# Side-chain recognition between an antibody Fv and thioredoxin

The target was a bacterial thioredoxin: MASVTAVGDDSFEQEVLQSSTPVLIDFWAPWCGPCRAIAPVVQEIAQDYAGKLKVLKMNVDDNPRTPSRYGVRGIPNLIIFHGGQVKEQIVGAVPKAQLVKAIDQVVNGNA

The starting Fv, with its heavy chain (HC) and light chain (LC) each numbered sequentially, was: VH: QVQLVQSGAEVKKPGASVKVSCKAFGYTFTDFSIHWVRQAPGQGLEWVGWIHPYEGETNYAQKFQGRVTMTRDTSISTAYMELSRLRSDDTAVYYCARRLGPFIQGFIWGQGTMVTVSS VL: DIQMTQSPSSVSASVGDRVTIACRASESIKDFLNWYQQRPGKAPQLLIYAASNLASGVPSRFSGSGSGTDFTLTINSLQPEDFATYYCQQLYKKPMTFGGGTKLEIK

Folding the sequences together gives this model.
């Protein structure tokens, strides 16, 4: 079963920037109520897009460098990478349909 | 007021293990990671690793890989650091520390636990 | 690992003096630099985070500056309670590392 796996500052380059597959990163923390509320939706996406999208999570409290690099100053914050480049960024908790639309533009399209 | 209270001093022989506890007060224990840092007598500070109590994720400094285990008991808001195969150069004060807050890079520290390793 | 080098290792000064302590990182750490004060027998206490931000409850005579590889802690008009050891710490890359410390002693 596909799942949302953790990534940190030290593994970010290898797991995200060097990935041949598009990557969705969920920037979160346990103290963030809205982050916890969207976690099931992010898990569903990981299952729905298995083989097409790598879905990761990053705890911002333990990994300060990557959030700073990409201007993440609040959470939840989701970023889609492909080819080492930011393709989409979703700030805040949004409905699944909005996430799916952003993902499909990267996975299915020539974004 | 956030407070971290650690277990008392330990005296151990080389080859033994030690387990230091760190009980958290004044906040939701699972919200923030607990870091462990040690300080040998008259020396500077050295990071050992961290545990995040929410899911129990750990990260250890490479120097301590294979000898350190960090655990937690969320029912009593307590983190633990166990260091095995002790050597005399493991003699140090061991601190637990918590991040100050979201996106703030500083720490709030426990009082320290002296671990003495001598034959 | 990122090496953090503090200088001087010790300094003698009088109440009322201005003291500057330097910290150099072996590679850029941007502003991911904290300063701590440690009194004898006590845990470190945060003074400055993110290179220049004063921690809550810290007197304004303390200030921090720098970015990249070179950082400075300045203490204006020293008070008797300021005689302690000072450490810098980088949080840019794991393992987080500390400077070797600067002991500030009364002259």

Every structure and binding outcome described here came from prediction, and none from measurement.

## HC Phe32 to Glu

HC Phe32, in CDR-H1, lay against Trp31 and Asp61 of the target. Its mutation to Glu was predicted to destabilize the complex severely, and the starting design remained the current lead. The mutant could not be placed reliably on the target. It probably suffered both from losing an aromatic partner for Trp31 and from bringing a negative charge near Asp61.

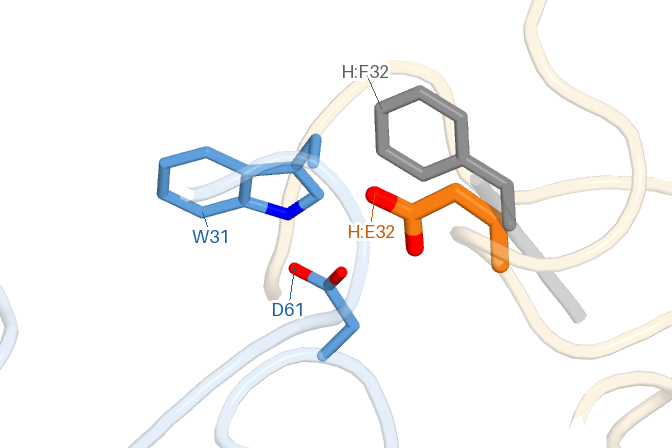
HC Phe32 to Glu, overlaid on the earlier pose beside target Trp31 and Asp61, with the old side chain gray, the new one orange and target residues blue. In every panel, a dashed line is a polar contact in that particular model; a bond that most other predictions lack is treated as absent in the text.

## LC Tyr92 to Lys

In CDR-L3, LC Tyr92 rested against target Arg65 and hydrogen-bonded to it through the backbone. With Lys here, the Fv was far less likely to bind, by the model. No dependable binding geometry emerged. An aromatic ring is a favorable neighbor for arginine, whereas a second positive charge would be expected to repel it.

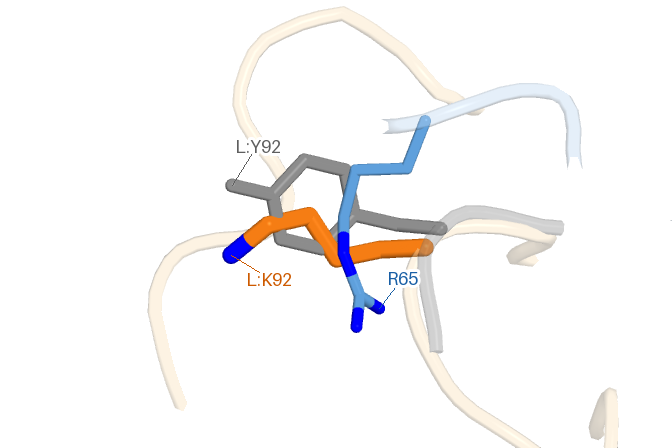
LC Tyr92 to Lys, shown with target Arg65.

## LC Tyr92 to Arg

The same tyrosine, the partner of target Arg65, was next changed to Arg. This mutant was predicted to bind far worse, and its position on the target was uncertain. Arginine offers a flat group capable of stacking, but that shape apparently could not make up for the lost ring and the like charge.

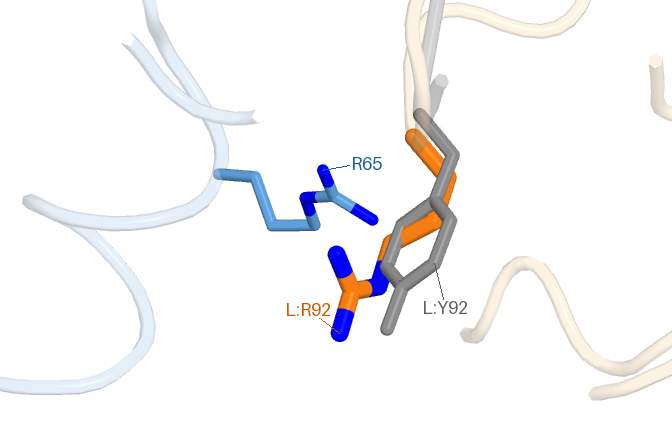
LC Tyr92 to Arg, superimposed on the earlier pose next to target Arg65.

## HC Tyr54 to Met

HC Tyr54, in CDR-H2, covered a target patch formed by Trp28, Pro30 and Arg36. Substituting Met greatly destabilized the modelled complex. No trustworthy arrangement remained to inspect, but a flexible thioether chain was probably a poor replacement for a broad, rigid ring on this patch.

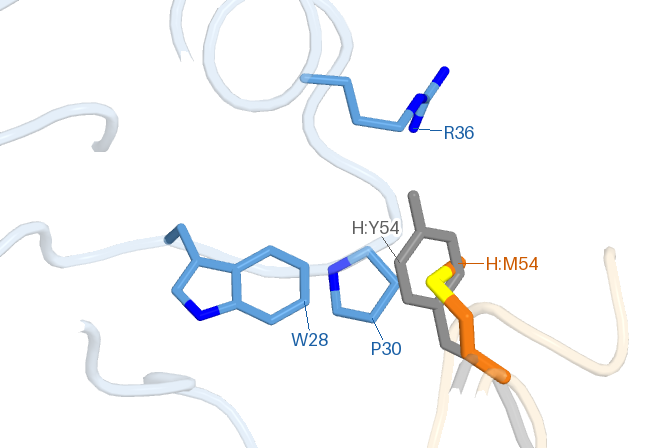
HC Tyr54 to Met, with target Trp28, Pro30 and Arg36.

## LC Leu91 to Asn

LC Leu91, in CDR-L3, only grazed target Pro64. The Asn mutant was predicted to bind better and became the current lead. Asn made equally marginal contact with Pro64, so the contacts did not explain the gain. An effect on the conformation of the loop was one possibility.

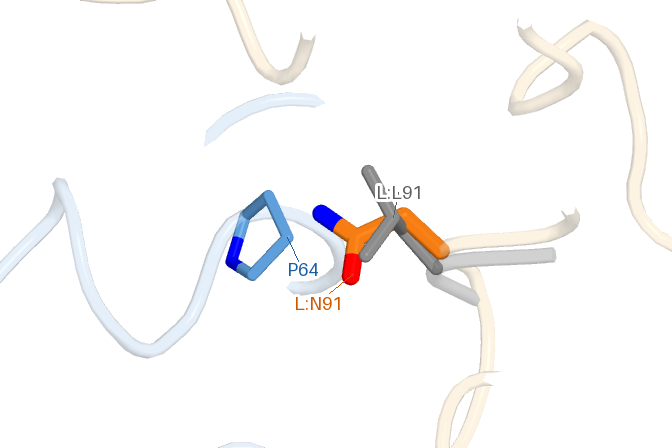
LC Leu91 to Asn, near target Pro64.

## LC Met96 to Leu

Farther along CDR-L3, LC Met96 had no consistent contact with the target. Its mutation to Leu was predicted to stabilize the complex and was carried forward with LC Asn91. Leu likewise found no regular target partner, and LC Lys94 lost its hydrogen bond to target Asn63. Nothing at the interface accounted for the benefit, which may have arisen from packing within the Fv.

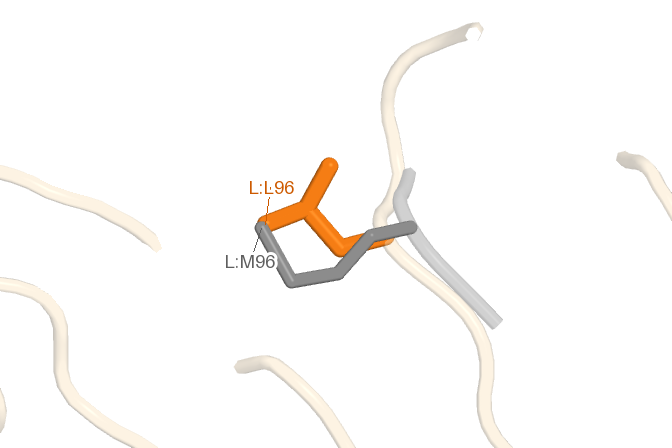
LC Met96 to Leu, with no target residue near enough to be drawn.

## HC Ser33 to Ile

HC Ser33, in CDR-H1, formed a hydrogen bond with target Asp62. By the model, the Ile mutant was less likely to bind than the current lead.

Ile pressed against target Asp61 and Asp62 without that bond. Asp61 gained a hydrogen bond from HC His52 and a salt bridge from HC Arg99, but HC Phe32 left target Trp31, and LC Lys94 lost its bond to the Asp62 backbone. Placing a branched hydrocarbon against carboxylates probably cost more than the new interactions returned.

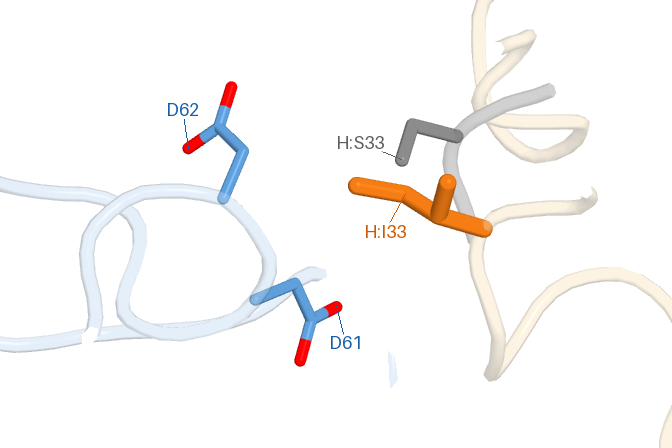
HC Ser33 to Ile, beside target Asp61 and Asp62.

## HC Arg99 to Asn

From CDR-H3, HC Arg99 hydrogen-bonded to the backbone of target Asp61. Shortening it to Asn gave worse predicted binding, and the mutation was not kept. Asn preserved the bond and HC Tyr54 regained a lapsed contact with target Arg36, but HC Phe103 came away from target Trp31. The arginine may therefore have helped to position its loop as well as supplying a hydrogen bond.

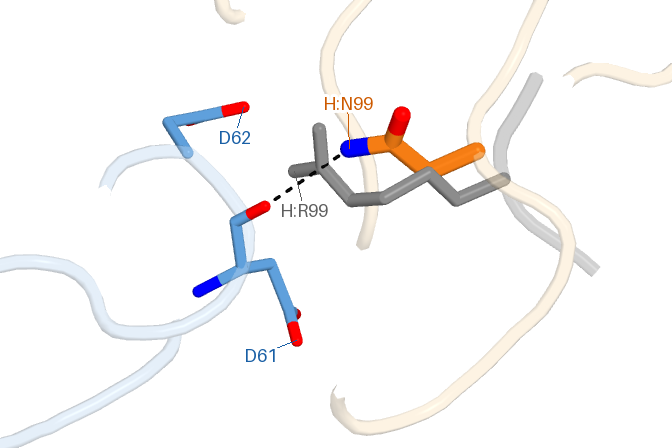
HC Arg99 to Asn, with target Asp61 and Asp62.

## LC Phe32 to Pro

LC Phe32, in CDR-L1, lay across target Pro64, Arg65 and Ser68. Pro in its place was predicted to destabilize the complex, leaving the current lead unchanged. The new residue made no lasting target contact. Its compact ring probably could not reach this helical surface, and it may also have constrained the loop backbone.

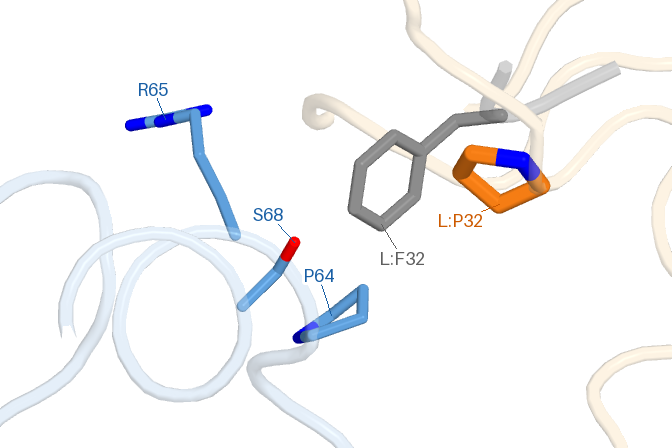
LC Phe32 to Pro, shown with target Pro64, Arg65 and Ser68.

## HC Ser33 to His

His was introduced in place of HC Ser33, the hydrogen-bond partner of target Asp62. The model made this mutant much less likely to bind and gave it no well-defined placement. Although imidazole can form hydrogen bonds, it was probably too bulky for the space that serine occupied.

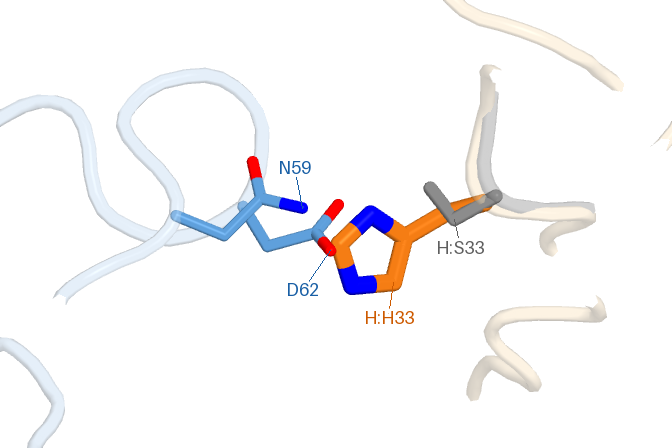
HC Ser33 to His, overlaid on the earlier pose with target Asn59 and Asp62.

## HC Glu55 to Tyr

HC Glu55, in CDR-H2, had formed a salt bridge with target Lys57 in the starting design but only brushed it in the current lead. Mutation to Tyr left predicted binding essentially unchanged, and Glu was retained. The new ring settled against target Trp28, perhaps exchanging a loose electrostatic attraction for aromatic contact of similar value.

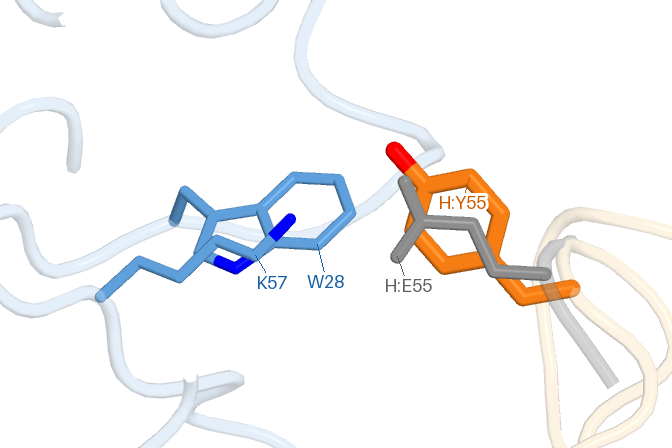
HC Glu55 to Tyr, near target Trp28 and Lys57.

## HC Tyr54 to Ala

In the current lead, HC Tyr54 contacted target Trp28 and Pro30. Truncation to Ala was predicted to destabilize the complex sharply. The methyl group kept no regular contact with the target, and HC Phe103 also lost touch with target Trp31. Removing the ring seemingly left the patch uncovered and loosened the fit elsewhere.

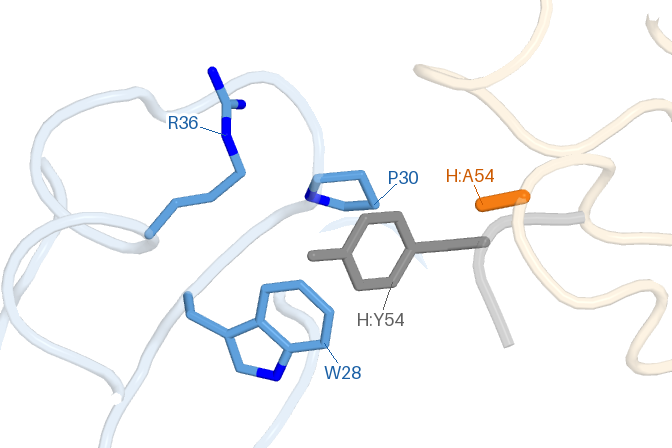
HC Tyr54 to Ala, with target Trp28, Pro30 and Arg36.

## HC Ser33 to Arg

Changing HC Ser33 to Arg put a positive charge at the position that had hydrogen-bonded to target Asp62. Predicted binding was far worse, with no reliable model of the bound state. As with Ile and His, size was the likely obstacle, since a complementary charge is of little use if the side chain cannot be accommodated.

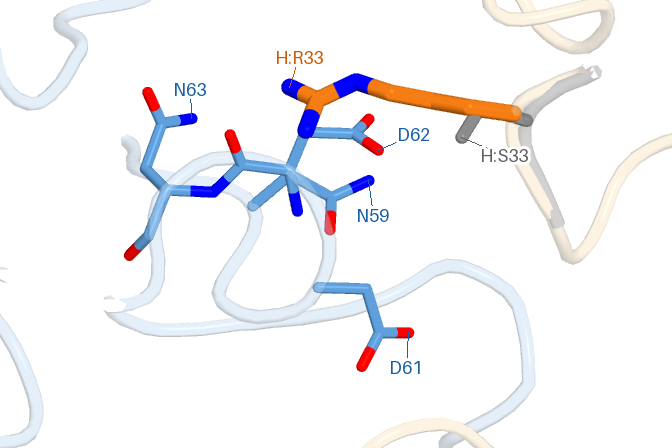
HC Ser33 to Arg, superimposed on the earlier pose with target Asn59, Asp61, Asp62 and Asn63.

## LC Tyr92 to Asp

LC Tyr92, which still held target Arg65 by packing and a backbone hydrogen bond, was mutated to Asp. The resulting Fv was far less likely to bind, by the model.

Asp stayed against Arg65 and formed a salt bridge with it, while HC Tyr54 picked up target Arg36. However, the backbone bond disappeared, and LC Lys93 came close to the like-charged Arg65. Together with the Lys and Arg mutants, this suggested that the aromatic ring supported a local geometry that neither charge reproduced.

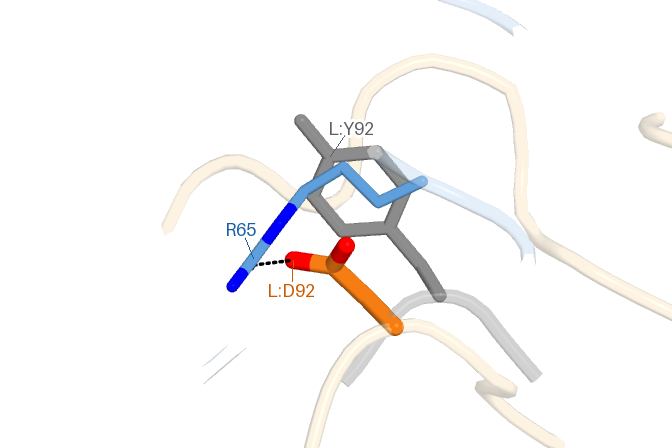
LC Tyr92 to Asp, beside target Arg65.

## HC Tyr54 to Thr

Thr replaced the HC Tyr54 ring that lay on target Trp28 and Pro30. The mutant was predicted to bind much worse than the current lead. Thr merely skimmed Pro30, which implied that keeping a hydroxyl group was no substitute for the reach and surface of tyrosine.

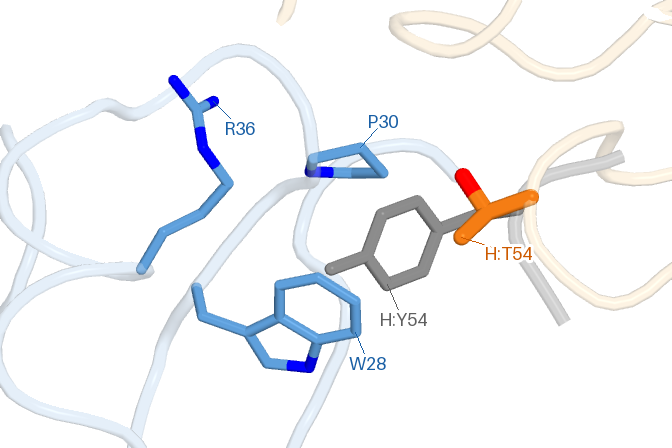
HC Tyr54 to Thr, shown with target Trp28, Pro30 and Arg36.

## HC His52 to Gln

HC His52, in CDR-H2, leaned on target Pro30. Gln at this position was predicted to stabilize the complex, and the mutant became the current lead.

Gln itself made only glancing contact with target Pro30, Asn59 and Asp62. Elsewhere, HC Tyr54 recovered target Arg36, HC Phe103 gained a backbone hydrogen bond to target Asp61, and LC Lys94 restored its bond to target Asn63. The benefit was probably indirect, with the more flexible side chain allowing other residues to seat better.

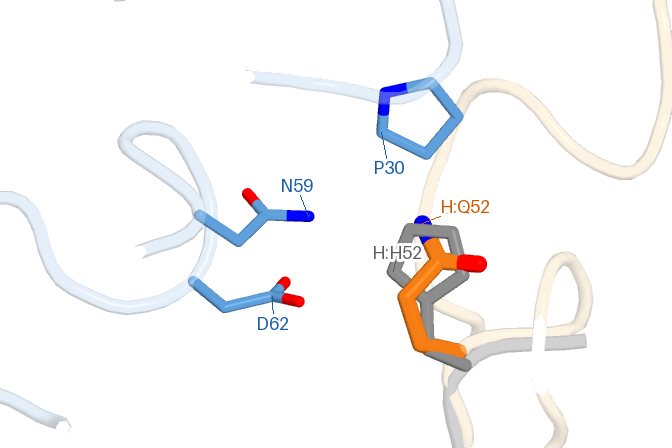
HC His52 to Gln, with target Pro30, Asn59 and Asp62.

## HC Tyr54 to Val

HC Tyr54, once more spanning target Trp28, Pro30 and Arg36, was changed to Val. Worse binding was predicted, so Tyr stayed. Val contacted only Pro30, and both the salt bridge from HC Glu55 to target Lys57 and the hydrogen bond from LC Lys94 to target Asn63 were lost. A small hydrophobic group apparently filled only part of the ring's role.

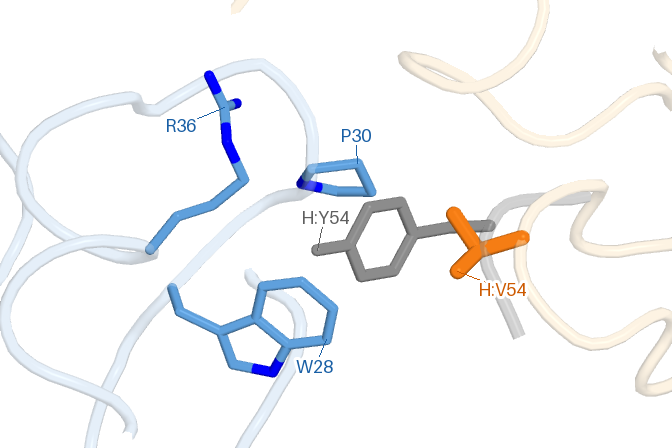
HC Tyr54 to Val, near target Trp28, Pro30 and Arg36.

## The resulting Fv

The best design of the series combined LC Leu91 to Asn, LC Met96 to Leu and HC His52 to Gln. It was predicted to bind far better than the starting Fv, and its interface was modelled with confidence.

Its sequence was: VH: QVQLVQSGAEVKKPGASVKVSCKAFGYTFTDFSIHWVRQAPGQGLEWVGWIQPYEGETNYAQKFQGRVTMTRDTSISTAYMELSRLRSDDTAVYYCARRLGPFIQGFIWGQGTMVTVSS VL: DIQMTQSPSSVSASVGDRVTIACRASESIKDFLNWYQQRPGKAPQLLIYAASNLASGVPSRFSGSGSGTDFTLTINSLQPEDFATYYCQQNYKKPLTFGGGTKLEIK

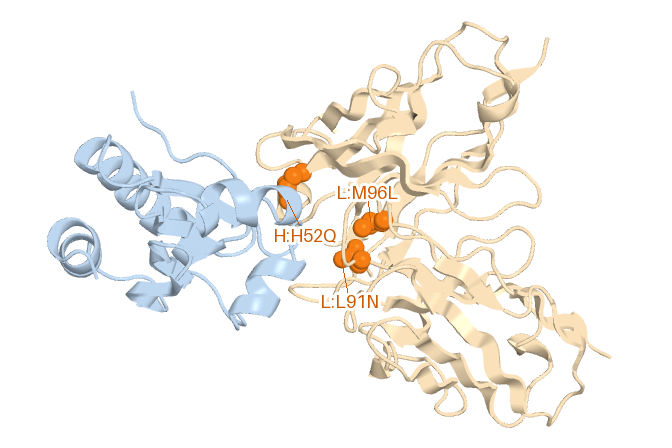
The whole final complex, with thioredoxin pale blue, the Fv pale orange and the side chains that differ from the start as orange spheres.

## What the predictions favored against thioredoxin

The predictions favored aromatic side chains across the interface: HC Tyr54 on target Trp28, Pro30 and Arg36, HC Phe32 on target Trp31, and LC Phe32 and LC Tyr92 on the helical surface around target Arg65. Every replacement tried at these positions lowered predicted binding, although no other aromatic residue was tested. HC Trp50, Pro102 and Phe103 and LC Lys94 also contacted the target but were never varied.

The target's acidic loop at Asp61 and Asp62 was best met by a small hydrogen-bonding Ser at HC 33 and by Arg rather than Asn at HC 99. HC 55 accepted either Glu or Tyr. The predicted gains came from Gln at HC 52, Asn at LC 91 and Leu at LC 96, which had little or no target contact and presumably supported the residues that had more.

The changes to avoid, by the model, were added bulk at HC 33, smaller or flexible substitutes for the contacting rings, and charged residues at HC 32 or LC 92, even where a salt bridge could form.